# Reviewing nanobody swaps against an Hpt domain protein

Target, the *Kineococcus radiotolerans* Hpt domain protein (possibly one domain of it): MRALTADLWEQLRPLVRARLEQLDEWVATGQQLDGRAEAVRTAHNLSGSLGSYGRHEGSLAARALEHALLADESPGLVVDLVAALHRAVDA

Starting nanobody, numbered sequentially: QVQLVESGGGLVQAGDSLRLSCAASGRTSSFFISGWFRQAPGKERERVASILDGGSFTDYADSVKGRFTISRDNAKRTLYLQMNTLKPEDTAVYYCAAYDSDGQFYWGQGTQVTVSS

Here is the predicted structure of the unmutated complex.
């Protein structure tokens, strides 16, 4: 799959933001265990899609988030990575 | 202002090894995630490897698994990429990248790696 144009990215950005808002909601619950598997899937899918659209800083943050969740890293790191994703998507 | 500067690139033959370094200069912000990317002529930039601060997580592109190793020396604020068993397909400009603890993202300037057959 080739990198997409900036115009196509702008069309997809709202969908990506909606996925990030789902992560925000889960983080606000205190990162409860019963939502963790969905958060992992979201991070995984974001890593792939952001990479496909040439959004490398966001792809790096999403990949790191996926691995942080799988490794049960600190809740503070998870918060920082979600914030980094928001900045990368809004850039 | 933080600057990332890569070094260690060069011309080598297939099968050789190289070690790339990425030094951070300027304000002493901590990085919490770093990575290496590469871009061959006429191709899109691609992720090669990434690492969380402290080394608790590393990840690699399939094309380099088992051959490349990413690591950090936090005392020196230096990111490394050990590249073993180099192939002509690894020829590219290699860039380091990092998020700092404030969520700012930085690219390095790039270092050329050329692998001749």
């Amino acid at each position: 799959m080739r990198a997409l144009t900036a115009d196509l990215w702008e069309q997809l950005r709202p969908l990506v933001r909606a996925r990030l808002e789902q992560l925000d909601e889960w983080v606000a619950t205190g990162q409860q265990l019963d939502g963790r598997a969905e958060a992992v899937r979201t991070a995984h899918n974001l890593s792939g899609s952001l990479g496909s659209y040439g959004r490398h800083e966001g792809s790096l943050a999403a990949r790191a988030l996926e691995h942080a969740l799988l490794a049960d890293e600190s809740p503070g790191l998870v918060v920082d990575l979600v914030a980094a994703l928001h900045r990368a998507v809004d850039a | 202002q933080v600057q990332l500067v890569e070094s260690g690139g060069g011309l080598v033959q297939a099968g050789d090894s190289l070690r790339l370094s990425c030094a951070a200069s300027g304000r002493t912000s901590s990085f919490f995630i770093s990575g290496w990317f590469r871009q061959a002529p006429g191709k899109e930039r691609e992720r090669v490897a990434s690492i969380l601060d402290g080394g608790s997580f590393t990840d690699y592109a399939d094309s380099v698994k088992g051959r490349f190793t990413i690591s950090r020396d936090n005392a020196k604020r230096t990111l490394y990429l050990q590249m073993n068993t180099l192939k002509p397909e690894d020829t590219a400009v290699y860039y380091c990248a990092a998020y700092d603890s404030d969520g700012q993202f930085y690219w390095g300037q790039g270092t050329q790696v050329t692998v001749s057959s």

None of these binders was made or assayed; all structures and binding effects are predictions.

## Ser34Phe/Asp59Tyr

For Ser34Phe/Asp59Tyr, predicted binding weakened against the template, the best design so far, which here was the starting nanobody. The binder's Ser34 (CDR1) had grazed target Leu60, and Asp59 (CDR2) had formed a salt bridge with target Arg63. The variant had no reliable pose. Lost charge pairing or crowding at position 34 could have been responsible.

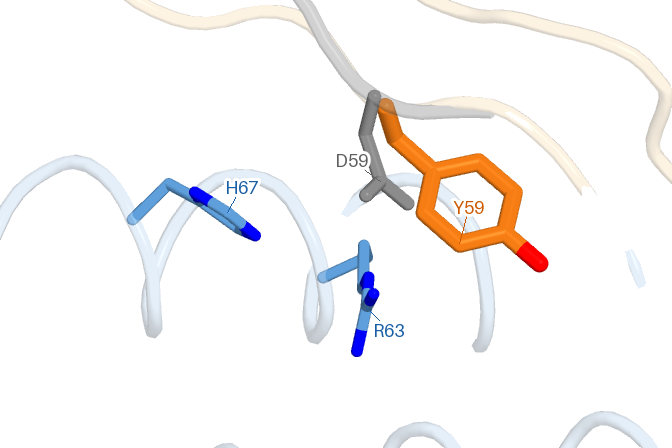
Asp59Tyr overlaid on the template's pose near target Arg63 and His67, with the old side chain gray, the new orange and target residues blue. Only one of the repeated predictions is pictured each time, with dashes for its possible hydrogen bonds; the text goes by what most predictions agree on, which may be fewer bonds.

## Phe32Leu/Gly103Asn

One would expect Phe32Leu/Gly103Asn to bind more weakly than the template. Phe32 (CDR1) had rested on target Leu77, Asp80 and Leu81, while the backbone of Gly103 (CDR3) hydrogen-bonded to target Arg87. No dependable pose emerged. Leucine may have covered the hydrophobic patch less well, but the swaps were not separated.

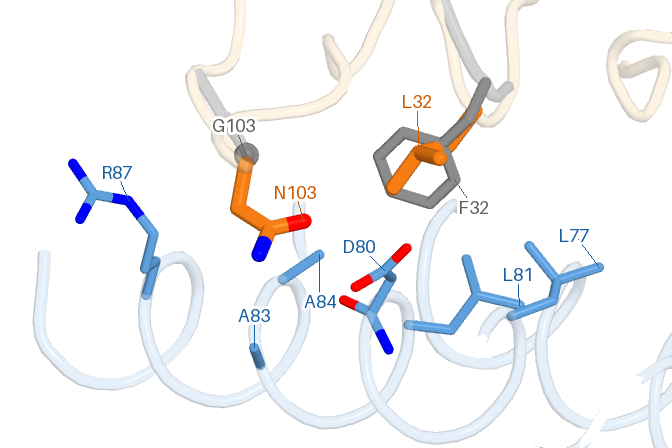
Phe32Leu/Gly103Asn near target Leu77, Asp80, Leu81 and Arg87.

## Tyr99Arg/Phe105Val

With Tyr99Arg/Phe105Val, predicted binding deteriorated. In CDR3, Tyr99 had hydrogen-bonded to the backbone of target Glu57 and lain against Glu57, Leu60, Ala61 and Ala84; Phe105 had also met Glu57. The variant could not be placed confidently, perhaps because both rings went and a charge entered a largely nonpolar site.

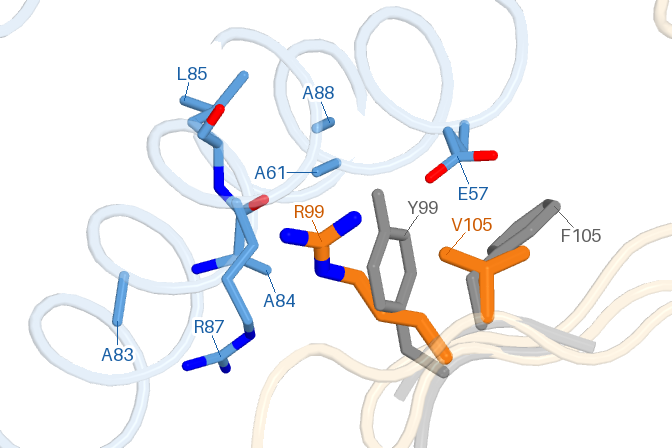
Tyr99Arg/Phe105Val overlaid on the template's pose near target Glu57, Ala61 and Ala84.

## Ser101Arg

With Ser101Arg, the modelled association seemed to improve, and this variant became the template. Ser101 (CDR3) had made no lasting contact, whereas arginine formed a salt bridge with target Asp80. Its length and positive charge plausibly let an idle position reach an acidic partner.

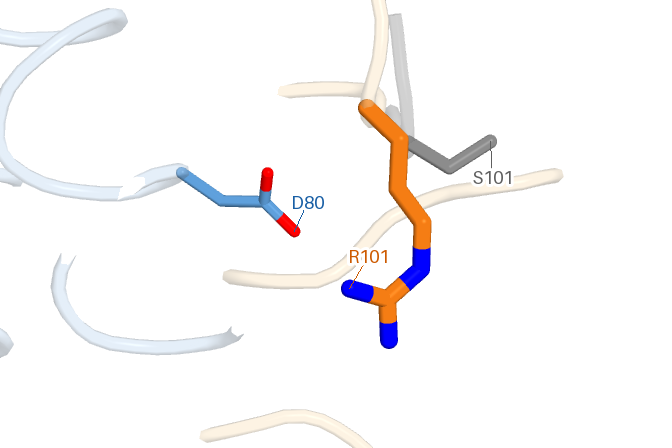
Ser101Arg beside target Asp80.

## Phe32Val/Tyr99His

For Phe32Val/Tyr99His, the predicted strength of binding fell. The binder's Phe32 had covered target Asp80 and Leu81, and Tyr99 had met target Glu57, Ala61 and Ala84, with a hydrogen bond to the Glu57 backbone. The pose became uncertain. Both replacements were smaller and histidine more polar, so lost hydrophobic surface was a possible cause.

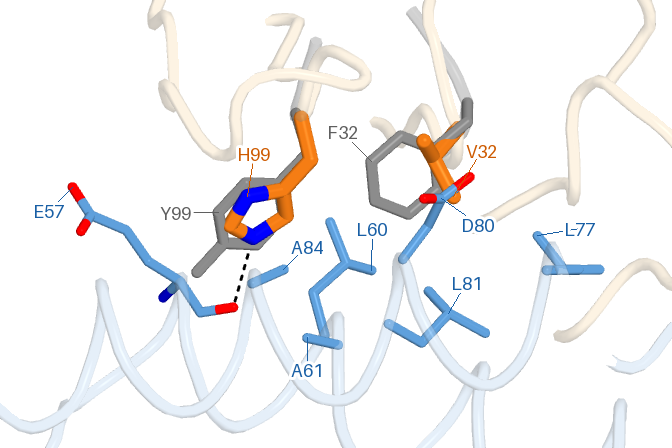
Phe32Val/Tyr99His near target Glu57, Ala61, Asp80, Leu81 and Ala84.

## Gly55Thr/Phe57Tyr

Gly55Thr/Phe57Tyr was expected to bind more tightly and became the template. In CDR2, Thr55 reached target Glu73, where glycine had made no stable contact, and Tyr57 added target Ala64 to the ring's existing contact with His67. The binder's Leu52 gained target Leu77, although Ser56 lost its hydrogen bond to Glu73. Broader coverage by this loop may have outweighed that loss.

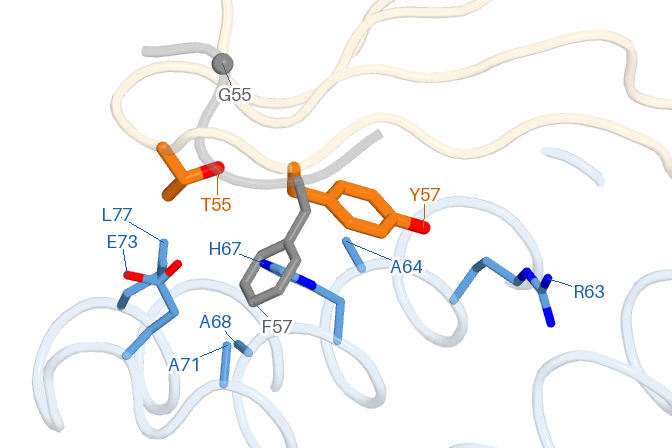
Gly55Thr/Phe57Tyr near target Ala64, His67 and Glu73.

## Tyr99Leu/Gln104Gly

With Tyr99Leu/Gln104Gly, predicted binding improved, and both swaps were carried forward. Leu99 kept target Glu57 but gave up tyrosine's contacts with Ala61 and Ala84, and neither residue at binder position 104 engaged the target steadily. The binder's Ile33 and Leu52 also lost target Leu81 and Leu77, respectively. The contacts did not explain the gain.

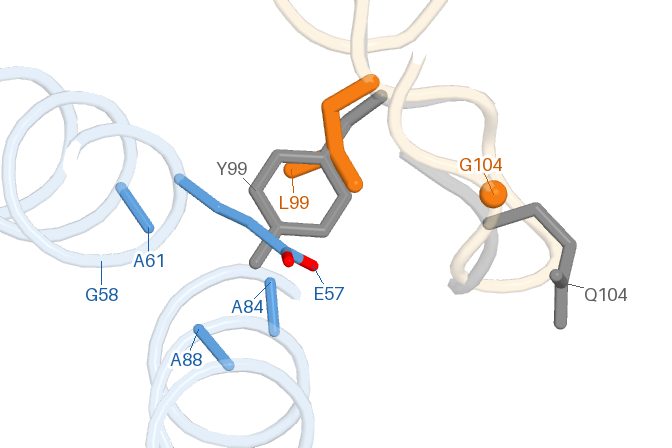
Tyr99Leu/Gln104Gly near target Glu57, Ala61 and Ala84.

## Ile33Thr/Tyr57Val

With Ile33Thr/Tyr57Val, the modelled association seemed to weaken. Thr33 (CDR1) met target Leu60 and Ala64, where isoleucine had met Leu60 and Ala61. Val57 kept target His67 but lost Ala64, and the binder's Phe105 left Leu60. New contacts from binder Leu52 and Asp59 apparently did not compensate for smaller side chains on this nonpolar stretch of helix.

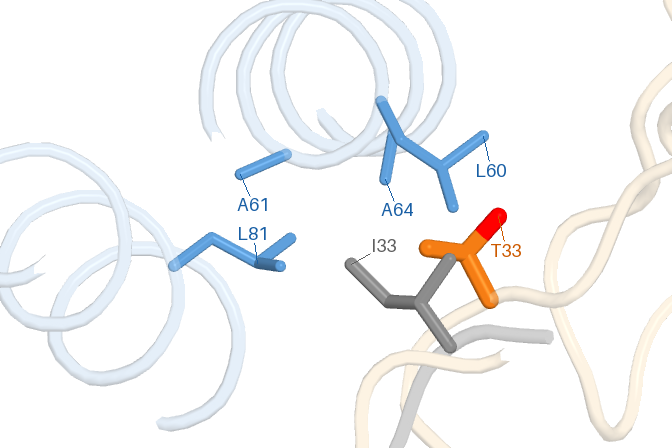
Ile33Thr near target Leu60, Ala61 and Ala64.

## Phe32Arg/Tyr57Glu

For Phe32Arg/Tyr57Glu, predicted binding fell sharply. Arg32 retained target Leu77 but lost Asp80 and Leu81, while Glu57 of the binder only brushed target His67, which tyrosine had covered along with Ala64. The binder's Thr55 and Leu99 lost contacts too, despite gains elsewhere. Flexible, charged side chains were probably poor substitutes for rings lying flat against the target.

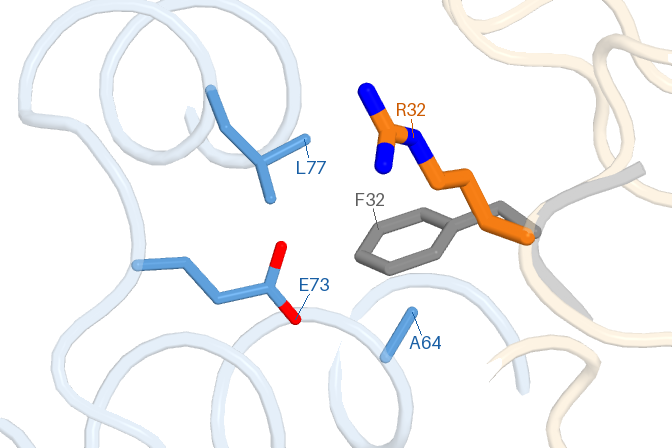
Phe32Arg near target Ala64, Glu73 and Leu77, with the template overlaid on the new pose.

## Thr55Tyr/Phe105Tyr

One would expect Thr55Tyr/Phe105Tyr to bind far more weakly than the template. Binder position 55 moved from target Glu73 to Leu77. Tyr105 stayed against target Glu57 and hydrogen-bonded to its backbone, but lost phenylalanine's contacts with His56 and Leu60. The binder's Leu99 also left Glu57. The new bond may have been a poor trade for that packing.

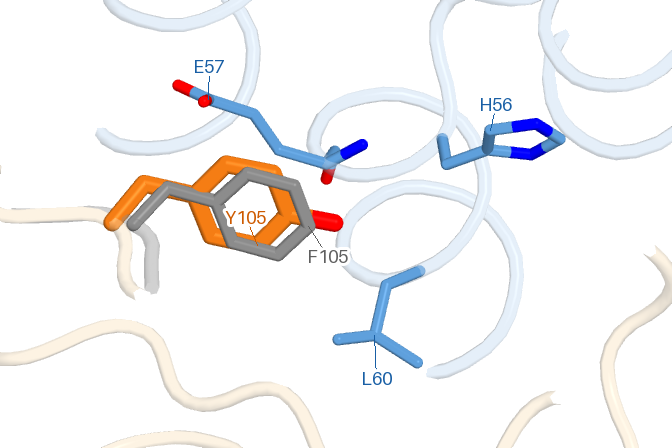
Phe105Tyr near target His56, Glu57 and Leu60.

## Leu52Ile/Phe105Tyr

With Leu52Ile/Phe105Tyr, predicted binding deteriorated greatly. Ile52 (CDR2) kept target Ala64 and traded Leu81 for Leu77. Tyr105 again abandoned target His56 and Leu60, this time lying against Glu57, Arg87 and Ala88 and hydrogen-bonding to the Ala84 backbone. The repeated result suggested that the hydroxyl drew the ring out of a favorable position, though neither variant isolated it.

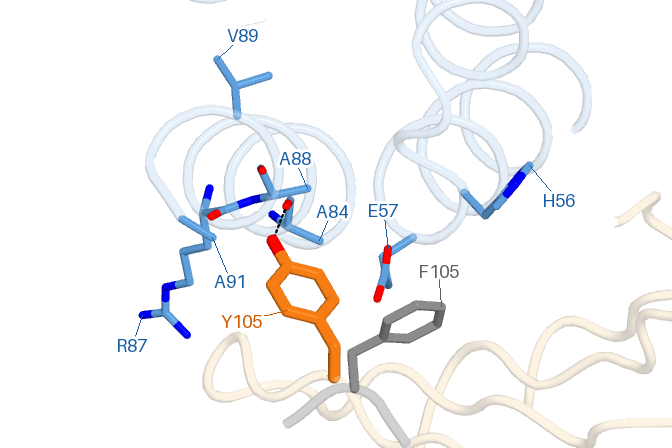
Phe105Tyr near target Glu57, Ala84, Arg87 and Ala88.

## Tyr57Phe/Asp100Leu

With Tyr57Phe/Asp100Leu, the modelled association seemed to strengthen, making this the new template. The restored Phe57 kept target His67 and exchanged Ala64 for Arg63, against which the binder's Asp59 also settled. Position 100 (CDR3) made no consistent contact before or after. Better seating around Arg63 or an indirect effect of removing the CDR3 charge could have helped.

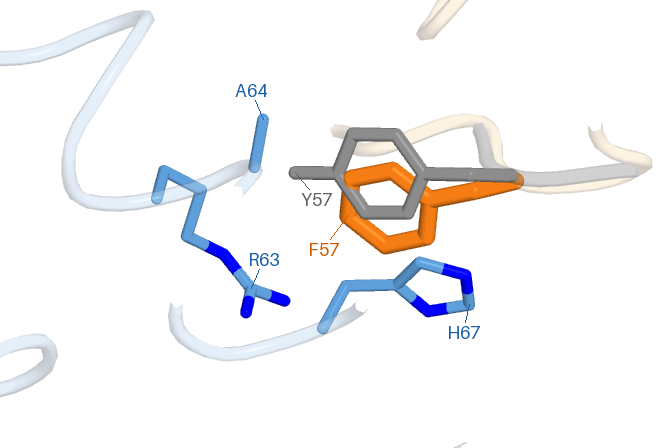
Tyr57Phe near target Arg63, Ala64 and His67.

## Phe32Leu/Leu52Ser

For Phe32Leu/Leu52Ser, predicted binding declined. Leu32 held target Leu81 but lost Leu77 and Asp80. Ser52 hydrogen-bonded to target His67, giving up leucine's contacts with Ala64 and Leu77, and neighboring contacts rearranged. Both swapped positions thus withdrew from Leu77, a hydrophobic loss that a polar contact probably could not repay.

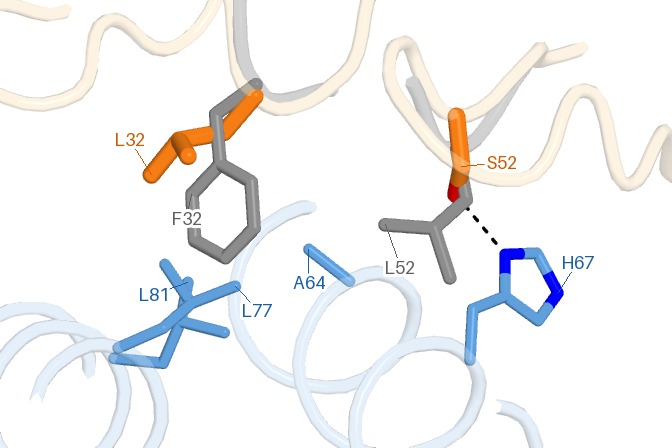
Phe32Leu/Leu52Ser near target Ala64, His67, Leu77 and Leu81, with the template overlaid on the new pose.

## Leu52Phe/Gly103Glu

Leu52Phe/Gly103Glu was expected to bind much more weakly than the template. Phe52 added target His67 and Leu81 to leucine's Ala64 and Leu77. Glu103 found no steady partner, where glycine had skimmed target Glu57 and Arg87. The contacts did not account for so large a drop; crowding by the ring or an acid near target Glu57 were possibilities.

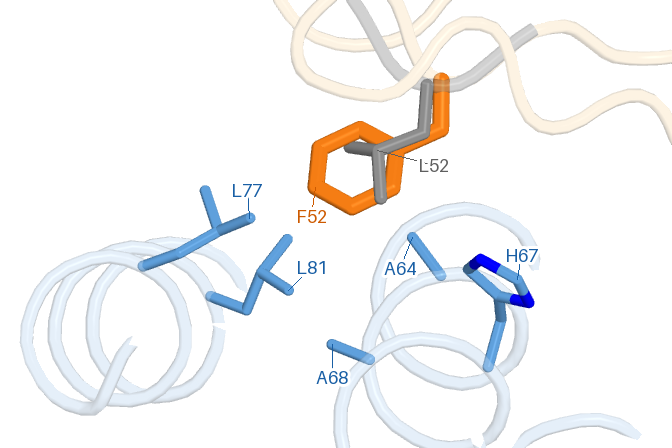
Leu52Phe near target Ala64, His67, Leu77 and Leu81.

## Leu99Phe/Gly103Asn

With Leu99Phe/Gly103Asn, predicted binding was essentially unchanged, and the template stayed. Phe99 pressed against target Glu57, Ala61 and Ala84, whereas leucine had only grazed Glu57 and Ala84. Asn103 brushed target Arg87, and the binder's Phe105 lost Leu60, perhaps offsetting the gain. Asparagine's apparent tolerance here cast more suspicion on Phe32Leu in their earlier pairing.

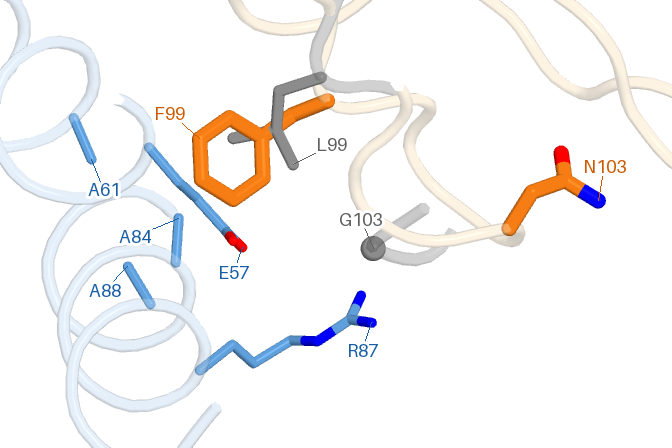
Leu99Phe/Gly103Asn near target Glu57, Ala61, Ala84 and Arg87.

## Ile33Val/Phe57Asn

With Ile33Val/Phe57Asn, the modelled association seemed to deteriorate severely. Val33 kept target Leu60 but lost Ala61 and Ala64. Asn57 hydrogen-bonded to target Arg63, replacing the ring's packing against Arg63 and His67. The pose shifted: binder Phe32 moved toward target Ala64, His67 and Ala68, and Thr55 left Glu73. The larger side chains had probably helped hold the binder in register.

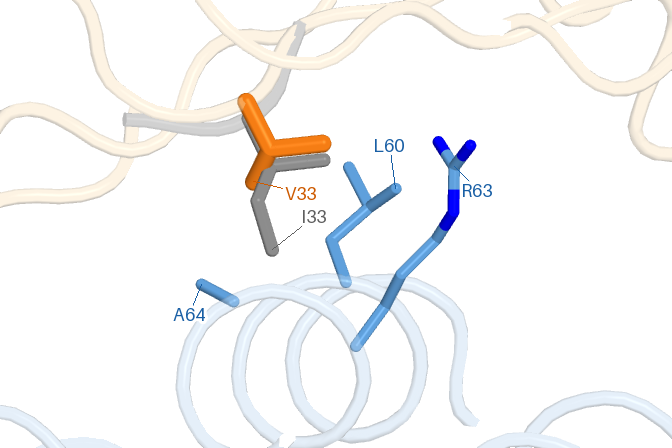
Ile33Val near target Leu60, Arg63 and Ala64, with the template overlaid on the new pose.

## Thr55Tyr

For Thr55Tyr, the predicted strength of binding held about level, and the swap was not adopted. Tyrosine kept threonine's contact with target Glu73 and added Leu77, while the binder's Leu52 lost Ala64. This tolerance, although on a later template, pointed to Phe105Tyr as the likelier cause of the drop with Thr55Tyr/Phe105Tyr.

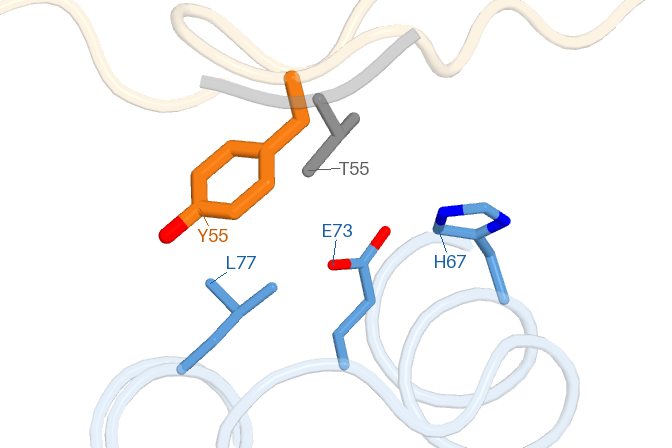
Thr55Tyr near target His67, Glu73 and Leu77.

## Phe57Gly/Phe105Leu

One would expect Phe57Gly/Phe105Leu to bind more weakly than the template. Gly57 had no side chain to cover target Arg63 and His67, and Leu105 kept target Glu57 but exchanged Leu60 for His56. Gains elsewhere, including a hydrogen bond from binder Asp59 to His67, apparently did not replace the rings.

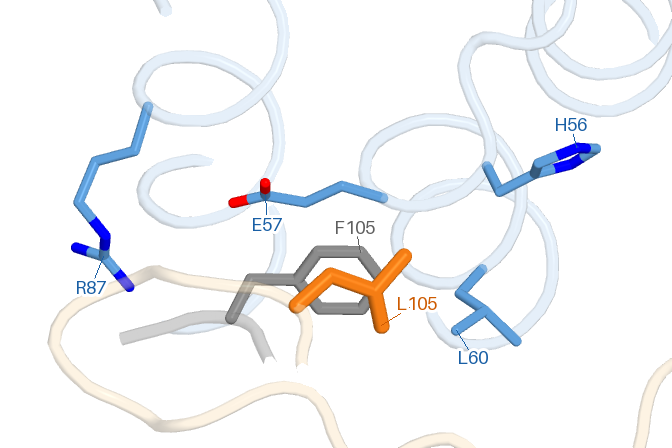
Phe105Leu near target His56, Glu57 and Leu60.

## Gly55Thr/Tyr99Leu/Asp100Leu/Ser101Arg/Gln104Gly

The best design carried these swaps, with position 57 back at phenylalanine. It had a confidently modelled interface and was predicted to bind far better than the starting nanobody.

Final sequence: QVQLVESGGGLVQAGDSLRLSCAASGRTSSFFISGWFRQAPGKERERVASILDGTSFTDYADSVKGRFTISRDNAKRTLYLQMNTLKPEDTAVYYCAALLRDGGFYWGQGTQVTVSS

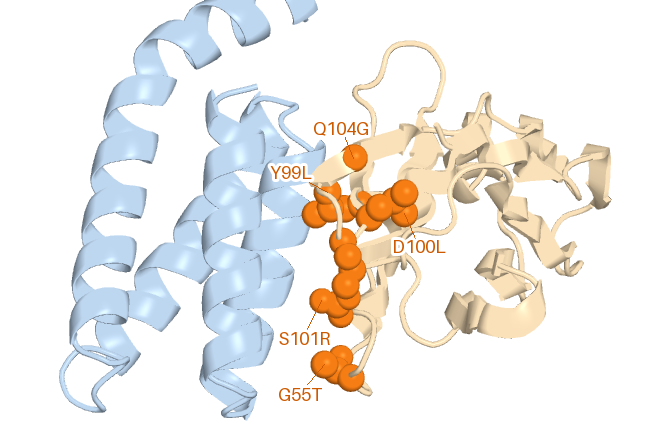
The final complex, with the target pale blue, the binder pale orange and side chains that differ from the start as orange spheres.

## What the target wants from a binder

The predictions favored hydrophobic coverage of the target's helices. Binder Phe32 covered target Leu77, Asp80 and Leu81; Ile33 covered Leu60, Ala61 and Ala64; and Leu52 spanned Ala64 and Leu77. Position 57 favored an aromatic ring against target His67, and position 105 favored phenylalanine against target Glu57 and Leu60. Framework Phe37 and Trp107 flanked target His56.

Polar contacts complemented this surface. Binder Asp59 paired with target Arg63, and Arg47 hydrogen-bonded to target Ser59, though it sat near the like-charged Arg63. Position 55 accepted threonine or tyrosine against target Glu73, and position 99 leucine or phenylalanine. Arg101 was the only improvement isolated by a single swap, although its salt bridge to target Asp80 was not among the final model's contacts.

The predictions argued against smaller or charged residues at binder positions 32 and 57, shrinking Ile33, replacing Leu52, and tyrosine or smaller residues at 105. These warnings came from paired swaps, so individual blame remained uncertain. Variants that traded hydrophobic packing for a hydrogen bond repeatedly fared worse, and extra contacts alone did not ensure better predicted binding.